Researcher: The target is lysin from Lactobacillus helveticus, possibly a single domain of it; lysins are enzymes that cut bacterial cell walls. The binder is a 67-residue miniprotein.
Target sequence: MTSMGYHFATFSSNASLAKSEAKYAVSSAKALGLPKESYLACDYETGSGNIITNGKNVTAKAILAFMDEIKAAGYQPLLYASSSVLQNNINTPSIVKKYPNSLWVAAYAISGRVDKPNFKYFPSMDGVAIWQYTDNWKGMSTDGNVTILPLSISGSAVSQAPSNSNTKHTGTIMYKSYVIRI
Starting binder sequence: MLRITFRPIFISTADGEYLGFMVRIEDGKRSFELIIDRPPPPEDKKELEKAEEEFAREFAEILRRLR

Structure prediction before any mutation:
């Protein structure tokens, strides 16, 4: 079983908070036994108090503060965002300059069922490592992703981010949701 | 108290196609998600539901060991 970590950002454009959230993500990854060099993704989107409209440069600096902490801890950072957010709300070139091939981009050419990627609709930007091309893979209401470049992950897994600001996912039956006391 | 939920994702790579599970772990204020892949991908929704049930049983056992 291979794995990667994934963090839903709530730090907006605050670099100090971004560092704190990254330390929490690293602590969680270590507690769950993720080996060094595993990917840890930052999902950056509106939701759960994350404000994305504070300016492209200050936002990118906060995201880089997160990614720098991930890298310093011996993990590999990824940035998940929609193509719209990457275009309009983040100084994405500054991210890619420091972390080439770090983008996990959600960009859908069509709504409805999609079985495989159509590269005529590939997002037009540098640094794309993973393309989330649908949220309805084979009509199963499942995100569909394709790796663009080989990722250096132990095992075979390449991961993708959740779709949006939903803070909770529930399955169709009771045992998809657990509560554990610590 | 931890709250754990999951959902499936599909991943196509140069090495193959995988069904992954996005596992969200929440402690009331913060969340961390873990993606776990499981080849092979399902052919249809019935196969997906079966894979989800198997994952839930296996992951619940892993979490009991952490208690």
């Amino acid at each position: 079983m291979t794995s990667m970590g994934y963090h839903f950002a709530t730090f907006s454009s605050n670099a100090s908070l971004a560092k704190s959230e990254a330390k929490y993500a690293v602590s969680s990854a270590k507690a769950l036994g993720l080996p060094k060099e595993s990917y840890l993704a930052c999902d950056y989107e509106t939701g759960s108090g994350n404000i994305i409209t504070n300016g492209k440069n200050v936002t990118a600096k906060a995201i880089l503060a997160f990614m720098d902490e991930i890298k310093a801890a011996g993990y590999q950072p990824l940035l998940y965002a929609s193509s719209s957010v990457l275009q309009n709300n983040i100084n994405t070139p500054s991210i890619v300059k420091k972390y080439p091939n770090s983008l996990w981009v959600a960009a859908y050419a069509i709504s409805g069922r999609v079985d495989k990627p159509n590269f005529k609709y590939f997002p037009s930007m540098d640094g794309v490592a993973i393309w989330q091309y649908t949220d309805n893979w084979k009509g199963m209401s499942t995100d569909g992703n394709v790796t663009i470049l080989p990722l250096s992950i132990s095992g075979s897994a390449v991961s993708q981010a959740p779709s949006n600001s939903n803070t909770k996912h529930t399955g169709t039956i009771m045992y998809k949701s657990y509560v554990i006391r610590i | 108290m931890l709250r754990i939920t999951f959902r499936p994702i599909f991943i196509s790579t140069a090495d193959g196609e995988y069904l992954g599970f996005m596992v969200r772990i929440e402690d009331g204020k913060r969340s961390f998600e873990l993606i776990i892949d499981r080849p092979p991908p399902p052919e249809d929704k019935k196969e997906l539901e079966k894979a989800e049930e198997e994952f839930a049983r296996e992951f619940a056992e892993i979490l009991r060991r952490l208690r």
Which part of the target does the binder cover?

Modeller: A broad face made mostly of strands. It takes in the target's Ser3 to Phe8, Gly144 to Thr147, Gly171 to Tyr175 and Tyr178 to Ile182, plus a helix face from Tyr24 to Leu32 and a loop around Trp137 to Asp143. The binder lays three strands and one helix against it. Everything said here about structure and binding is computed; none of it has been measured in a laboratory.

Researcher: Start with the binder's third strand. What does asparagine in place of Phe32 do?

Modeller: It comes out behind in the prediction, so the starting design remains the parent. Phe32 sits against the target's Gly5, Ala25, Ser28, Ala29 and Leu32, a largely nonpolar patch. The variant has no reliable modelled pose, so its new contacts can't be read. A likely reason is that asparagine, smaller and polar, is a poor substitute for a large aromatic ring here.

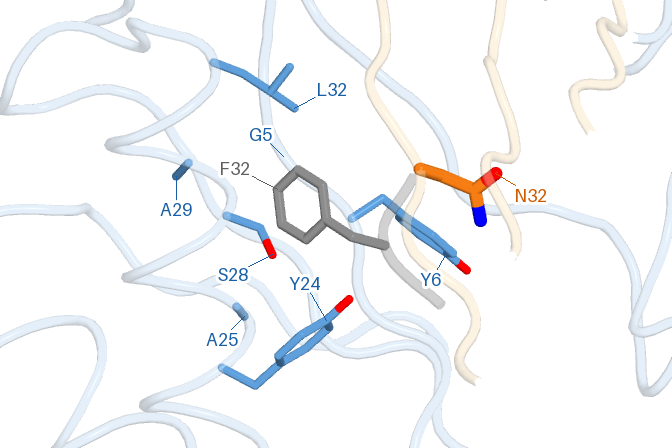
Asparagine in place of the binder's Phe32 (old side chain gray, new one orange), with the target's Gly5, Tyr6, Tyr24, Ala25, Ser28, Ala29 and Leu32 in blue. Only one of the repeated predictions is pictured each time, with dashes for its possible hydrogen bonds; only those that persist from model to model count as bonds in the text.

Researcher: On the binder's helix, take lysine in place of Glu53 together with methionine in place of Arg57.

Modeller: The variant comes out level with the parent, which stays. Neither position holds a lasting target contact before or after. The pose moves a little, and the binder's Met1 lets go of the target's Val179 and Arg181. With both side chains idle in these models, a small effect is unsurprising.

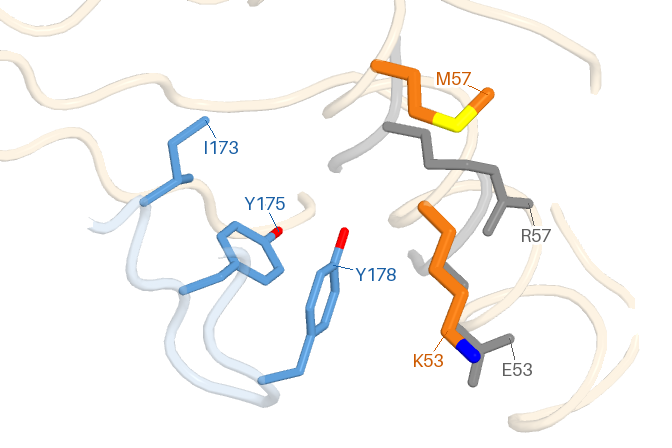
Lysine in place of the binder's Glu53 and methionine in place of Arg57, near the target's Ile173, Tyr175 and Tyr178.

Researcher: And tyrosine in place of Arg38, in the loop after the third strand?

Modeller: Again there is little to separate variant and parent, and the parent is kept. Arg38 has no steady partner on the target, and neither does the tyrosine. The pose shifts, costing Met1's contact with the target's Arg181 and a backbone hydrogen bond between Leu2 and the target's Ile180. Position 38 seems to lie outside the working interface.

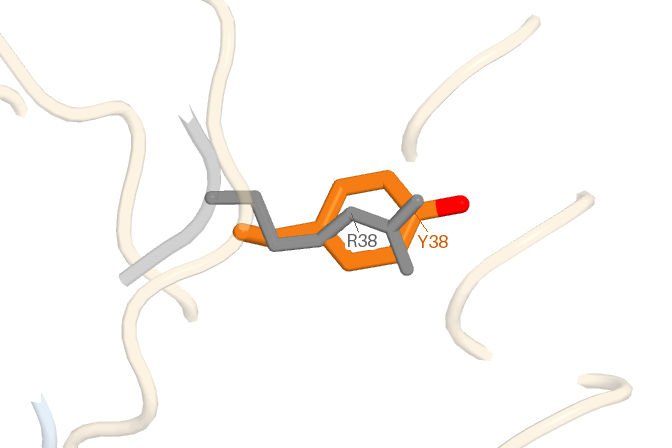
Tyrosine in place of the binder's Arg38, with no target residue close enough to be drawn.

Researcher: Now the first strand, with two larger side chains: tryptophan in place of Ser12 and phenylalanine in place of Thr13.

Modeller: This pair comes out behind, and the parent stands. Ser12 pairs through its backbone with the target's Asn145 and Thr147 and rests on Val146, while Thr13 touches Thr147. The variant's pose is too uncertain to read. Bulky aromatics may not fit where small side chains sat, but the pair can't say which replacement does the harm.

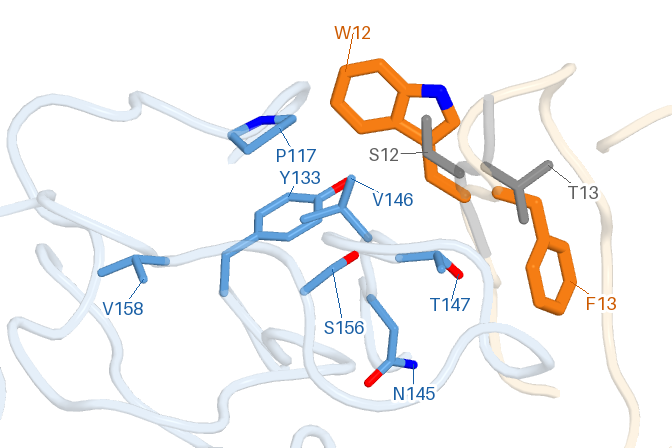
Tryptophan in place of the binder's Ser12 and phenylalanine in place of Thr13, with the target's Pro117, Tyr133, Asn145, Val146, Thr147, Ser156 and Val158.

Researcher: Same strand: leucine in place of Arg7?

Modeller: That comes out behind as well, and the parent is unchanged. Arg7 forms a salt bridge with the target's Asp143. Leucine carries no charge and can't replace it, which probably accounts for the loss, though no dependable pose is available to confirm it.

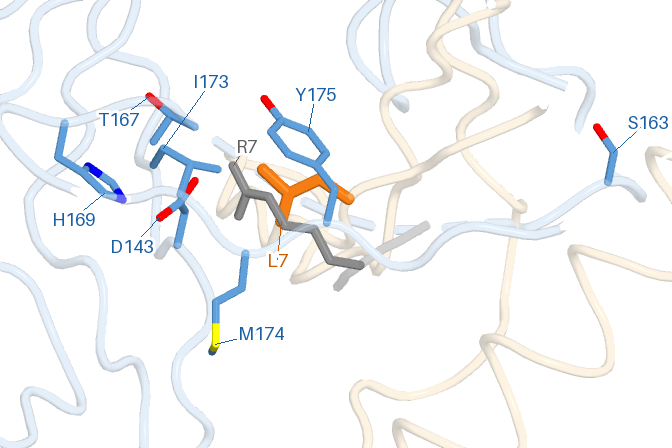
Leucine in place of the binder's Arg7, with the target's Asp143, Ser163, Thr167, His169, Ile173, Met174 and Tyr175.

Researcher: What about glycine in place of Glu33, on the third strand?

Modeller: It comes out ahead in the prediction and becomes the new parent. Glu33 pairs through its backbone with the target's Tyr6 and also rests its side chain there. Glycine keeps the backbone pairing and gives up the side-chain contact, as the pose shifts. My inference is that a charged side chain against that aromatic residue was worth little, so removing it costs nothing important.

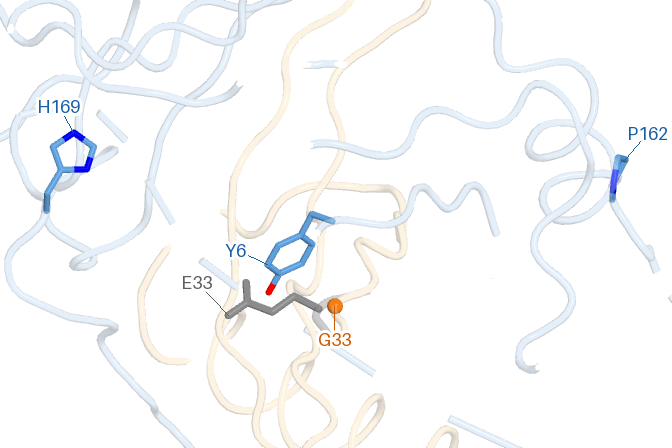
Glycine in place of the binder's Glu33, with the target's Tyr6, Pro162 and His169.

Researcher: With Gly33 in place, try lysine in place of Glu52 on the helix.

Modeller: No real difference from the parent, so Glu52 stays. The glutamate only grazes the target's Tyr175 and Lys176, and the lysine holds nothing steadily. The pose shifts: the binder's Asp37 gains the target's Met1, while Met1 and Leu2 of the binder lose contacts with Val179, Ile180 and Ile182. A side chain that contributes so little in the parent is probably easy to exchange.

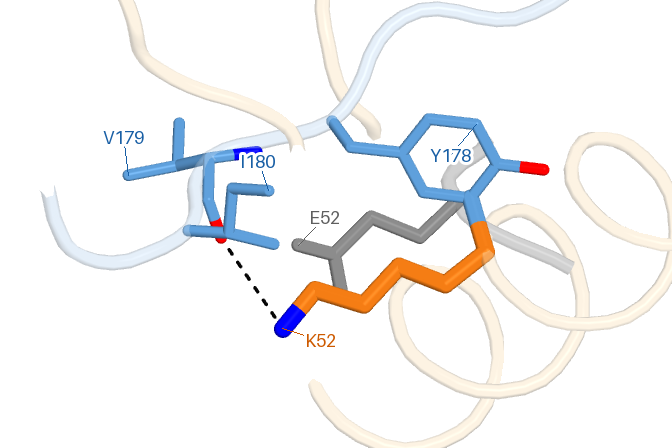
Lysine in place of the binder's Glu52, with the old binder laid onto the new pose, near the target's Tyr178, Val179 and Ile180.

Researcher: Next, two together: isoleucine in place of Pro8 on the first strand, and alanine in place of Asp44, in the loop leading to the helix.

Modeller: This variant comes out far behind, and the parent holds. Pro8 sits on the target's Thr142, and Asp44 brushes Met140. No trustworthy pose emerges, so the contacts can't explain the size of the drop, nor can the pair show which replacement is responsible.

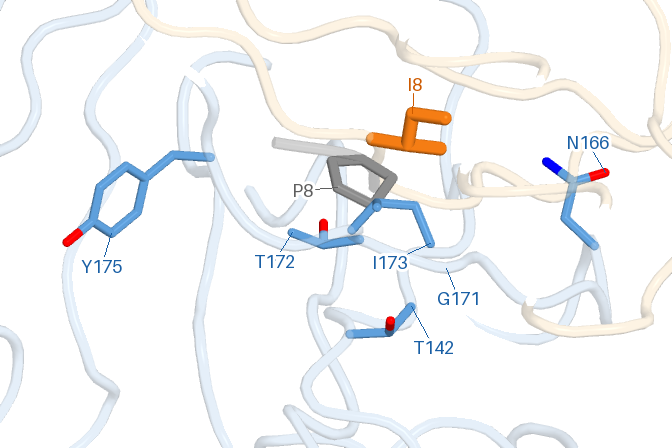
Isoleucine in place of the binder's Pro8, with the target's Thr142, Asn166, Gly171, Thr172, Ile173 and Tyr175.

Researcher: Near the start of the binder, how does tryptophan in place of Leu2 do?

Modeller: It comes out roughly even, and the parent is retained. Leu2 pairs through its backbone with the target's Ile180 and touches Ile180 and Ile182. The tryptophan keeps none of that in a shifted pose, and contacts by Met1, Ile4 and Phe6 go too. So many losses with so little predicted cost suggest this end of the strand isn't decisive in these models.

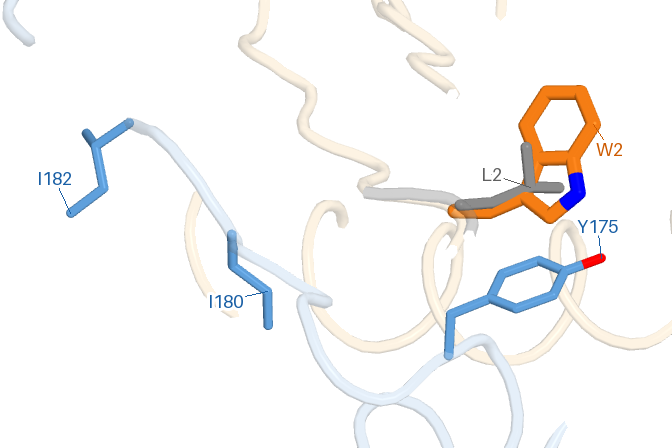
Tryptophan in place of the binder's Leu2, with the target's Tyr175, Ile180 and Ile182.

Researcher: Back to position 8, on its own this time: histidine in place of Pro8.

Modeller: Behind the parent, which stays. Histidine still sits on the target's Thr142 and even adds a backbone hydrogen bond with Asp143. Nearby, Ile9 picks up the target's Trp104 and Asn145. In the shifted pose, though, Pro42 leaves Trp137 and Leu63 leaves Ile180. The contacts are mixed and don't settle why it does worse.

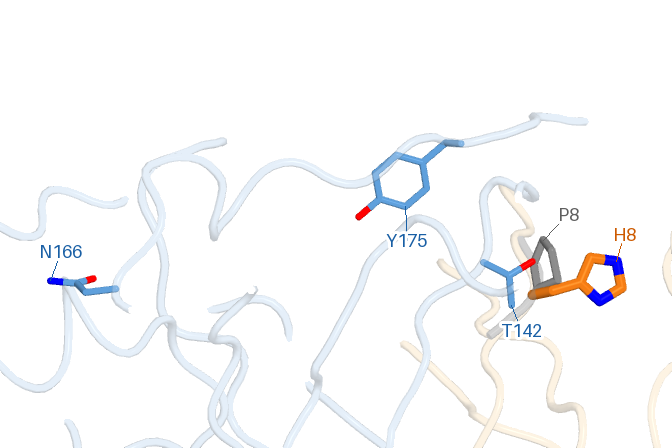
Histidine in place of the binder's Pro8, with the target's Thr142, Asn166 and Tyr175.

Researcher: Another pair: tyrosine in place of Leu34 on the third strand, and valine in place of Leu48 on the helix.

Modeller: It comes out behind, so the parent carries on. Both new side chains keep their partners, the target's Leu32 for position 34 and Met140 for position 48. Leu66 gains Ala31 and Leu32, but Phe6 loses Lys176, Pro42 loses Trp137 and Leu63 loses Ile180. Those distant losses may matter; the blame can't be divided between the two replacements.

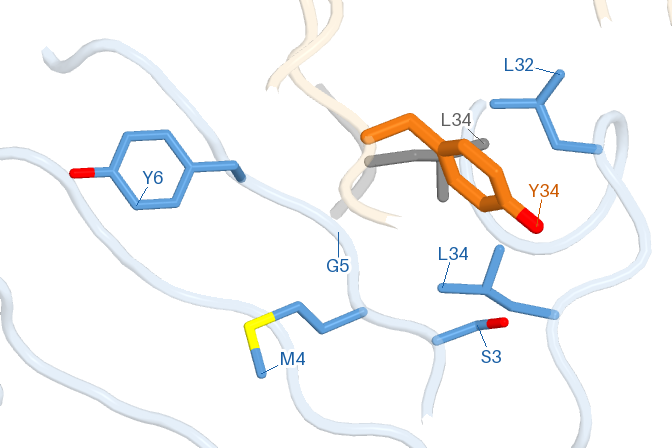
Tyrosine in place of the binder's Leu34, with the target's Ser3, Met4, Gly5, Tyr6, Leu32 and Leu34.

Researcher: Position 48 again, now tyrosine in place of Leu48, with threonine in place of Ile25 on the second strand.

Modeller: Also behind, with no change of parent. Tyr48 stays on the target's Met140 and adds a hydrogen bond to Thr142. Thr25, however, loses Ile25's contact with Leu32, perhaps because it is smaller and more polar. Arg7, Pro8 and Ile9 gain contacts, while Pro42 and Leu63 again lose theirs. An added hydrogen bond doesn't rescue the pair, but neither replacement is tested alone.

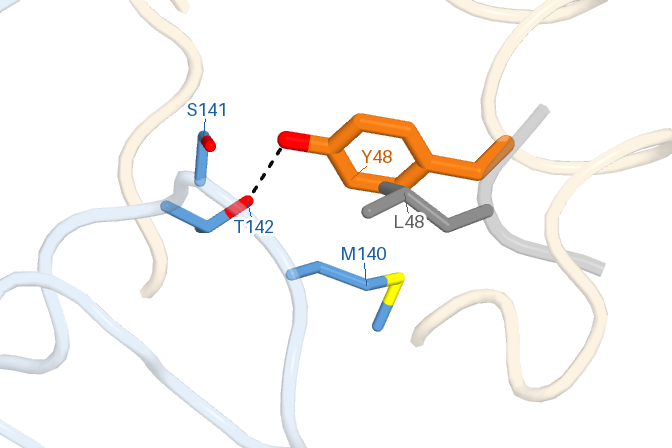
Tyrosine in place of the binder's Leu48, with the target's Met140, Ser141 and Thr142.

Researcher: Position 44 alone, then: valine in place of Asp44?

Modeller: It comes out behind, and Asp44 remains. The aspartate only grazes the target's Met140, and valine finds no steady partner. The pose shifts: Ile9 and Ile11 gain contacts, while Met1 and Leu2 lose theirs with Val179, Ile180 and Ile182. Nothing in that exchange clearly explains the result.

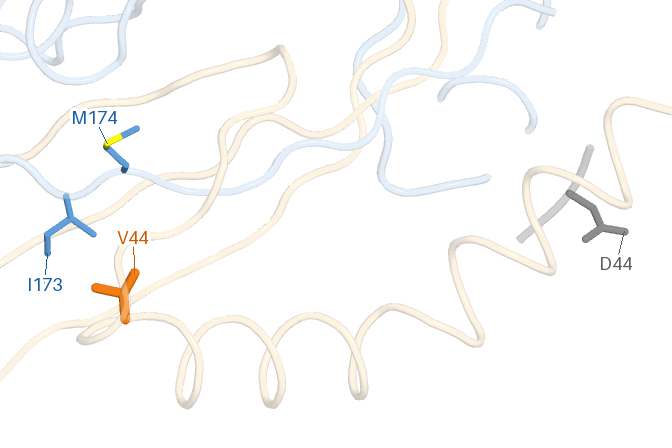
Valine in place of the binder's Asp44, with the old binder laid onto the new pose, near the target's Ile173 and Met174.

Researcher: On the third strand, glycine in place of Ser31?

Modeller: Behind the parent, which is kept. Ser31 lightly touches the target's His7, Phe8 and Tyr24; glycine still brushes His7 and Tyr24 but no longer Phe8. That is a small change, too small to explain the outcome with confidence. Glycine's success at position 33 evidently doesn't carry over two residues away.

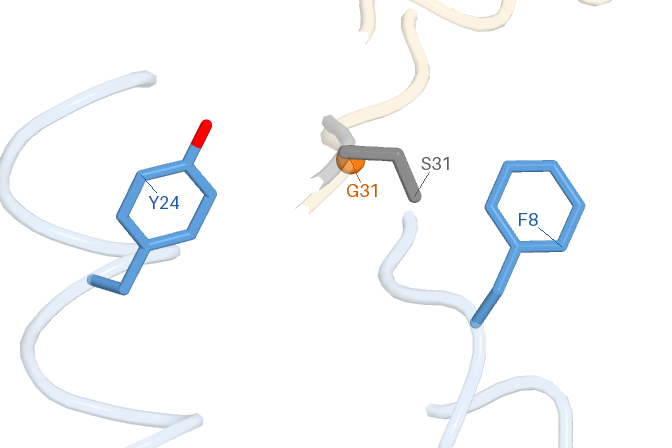
Glycine in place of the binder's Ser31, with the target's Phe8 and Tyr24.

Researcher: Further along that strand, leucine in place of Asp37?

Modeller: This one comes out far ahead in the prediction and becomes the new parent. Asp37 pairs through its backbone with the target's Thr2 and rests on it. Leucine keeps both contacts and adds Ile153. Ile11 also gains Asn145, while Phe32 gives up Gly5. The probable reason is that a nonpolar side chain suits a nonpolar neighbor such as Ile153 better than a charged one does.

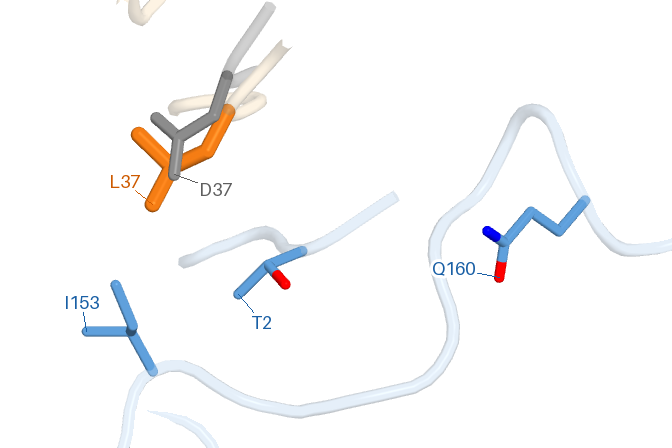
Leucine in place of the binder's Asp37, with the target's Thr2, Ile153 and Gln160.

Researcher: From that parent, the first strand once more: serine in place of Thr5 and alanine in place of Phe6.

Modeller: The pair comes out behind, and the parent stays put. Ser5 still only grazes the target, at Lys176 and now Ser177. Phe6 had a firm contact with Tyr175, which Ala6 reduces to a light touch there and at Lys176. Losing the large aromatic side chain is the likelier cause, but the two replacements aren't separated.

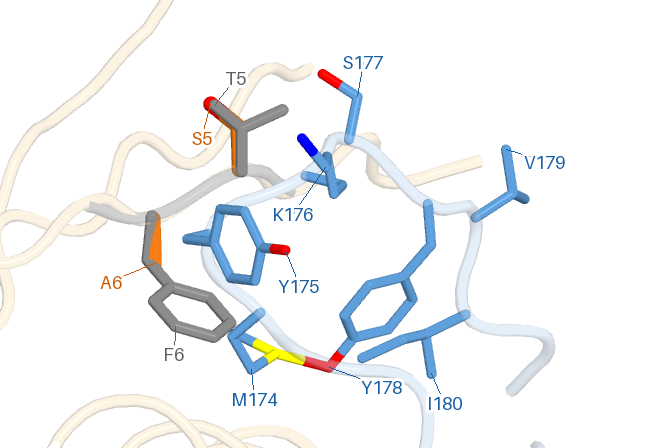
Serine in place of the binder's Thr5 and alanine in place of Phe6, with the target's Met174, Tyr175, Lys176, Ser177, Tyr178, Val179 and Ile180.

Researcher: Two arginines next: lysine in place of Arg24 on the second strand, and leucine in place of Arg67 at the chain's end.

Modeller: Together they come out ahead, giving a new parent. Lys24 keeps Arg24's contact with the target's Phe8. Arg67 had only brushed Thr167, His169 and Ile182; Leu67 rests on His169 and forms a backbone hydrogen bond with it. Leu2 and Ile4 gain backbone bonds with Thr170 and Thr172, and Glu52 settles on Tyr175. The new contacts at position 67 may help, but credit belongs to the pair.

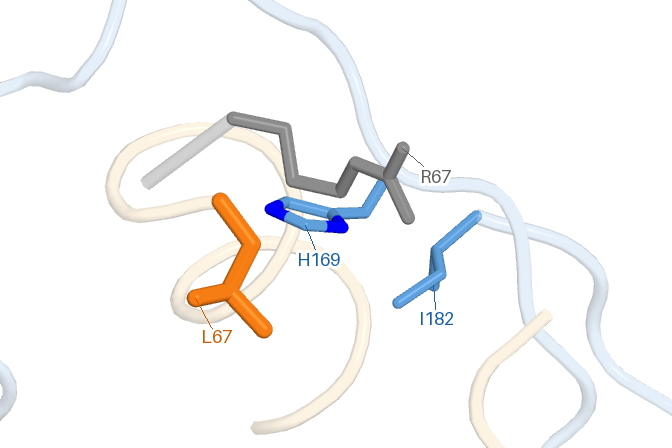
Leucine in place of the binder's Arg67, with the target's His169 and Ile182.

Researcher: And phenylalanine in place of Ile36, on the third strand?

Modeller: It comes out about equal, so the parent keeps Ile36. Isoleucine touches the target's Met1; phenylalanine does too and adds Ser3. Against that, Met1 of the binder loses Gly171, and Leu2 loses His169 and its backbone bond with Thr170. The local gain and the losses elsewhere may roughly cancel.

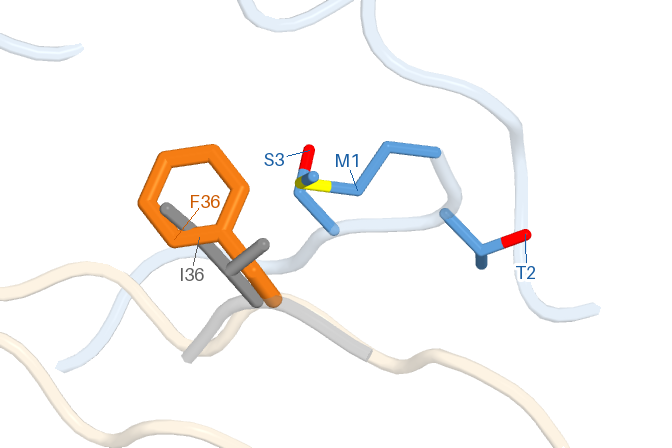
Phenylalanine in place of the binder's Ile36, with the target's Met1, Thr2 and Ser3.

Researcher: Where does that leave the design?

Modeller: The best design is the parent carrying Gly33, Leu37, Lys24 and Leu67. It comes out far ahead of the starting design in the prediction, with a confident modelled interface.
Final binder sequence: MLRITFRPIFISTADGEYLGFMVKIEDGKRSFGLIILRPPPPEDKKELEKAEEEFAREFAEILRRLL

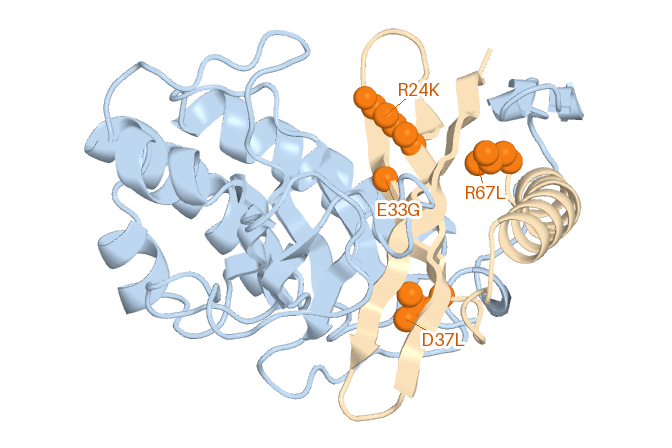
The whole final complex, target pale blue and binder pale orange, with the side chains that differ from the start as orange spheres.

Researcher: So what does this target want from a binder?

Modeller: The predictions favor a binder that pairs its strand backbones with the target's strands and fits side chains to what lies opposite. On the first strand, keep a positive charge at position 7 for the target's Asp143. Keep Pro8, since histidine alone does worse. Small residues at 12 and 13 and a large aromatic at 6 look preferable, though those positions were only changed in pairs.

On the third strand, position 32 calls for a large nonpolar side chain against the target's helix. Position 33 does better with glycine than glutamate, and position 37 with leucine than aspartate. Ser31 is best left alone, and position 36 accepts isoleucine or phenylalanine.

Elsewhere, Asp44 is worth keeping, though the contacts don't say why. Lys24 and Leu67 are favored as a pair. Positions 25, 34 and 48 remain unresolved, because their replacements did worse only in combination.

Positions 2, 38, 52, 53 and 57 look tolerant, but they were tested on earlier parents, 53 and 57 only together. In the final model, Glu52 forms a salt bridge with the target's Lys176 and Glu53 a hydrogen bond with Tyr178, so that tolerance may no longer hold.

The things to avoid are losing the charge at 7, putting a small polar residue at 32, and judging a replacement by its local contacts alone: several variants kept or gained contacts and still came out behind.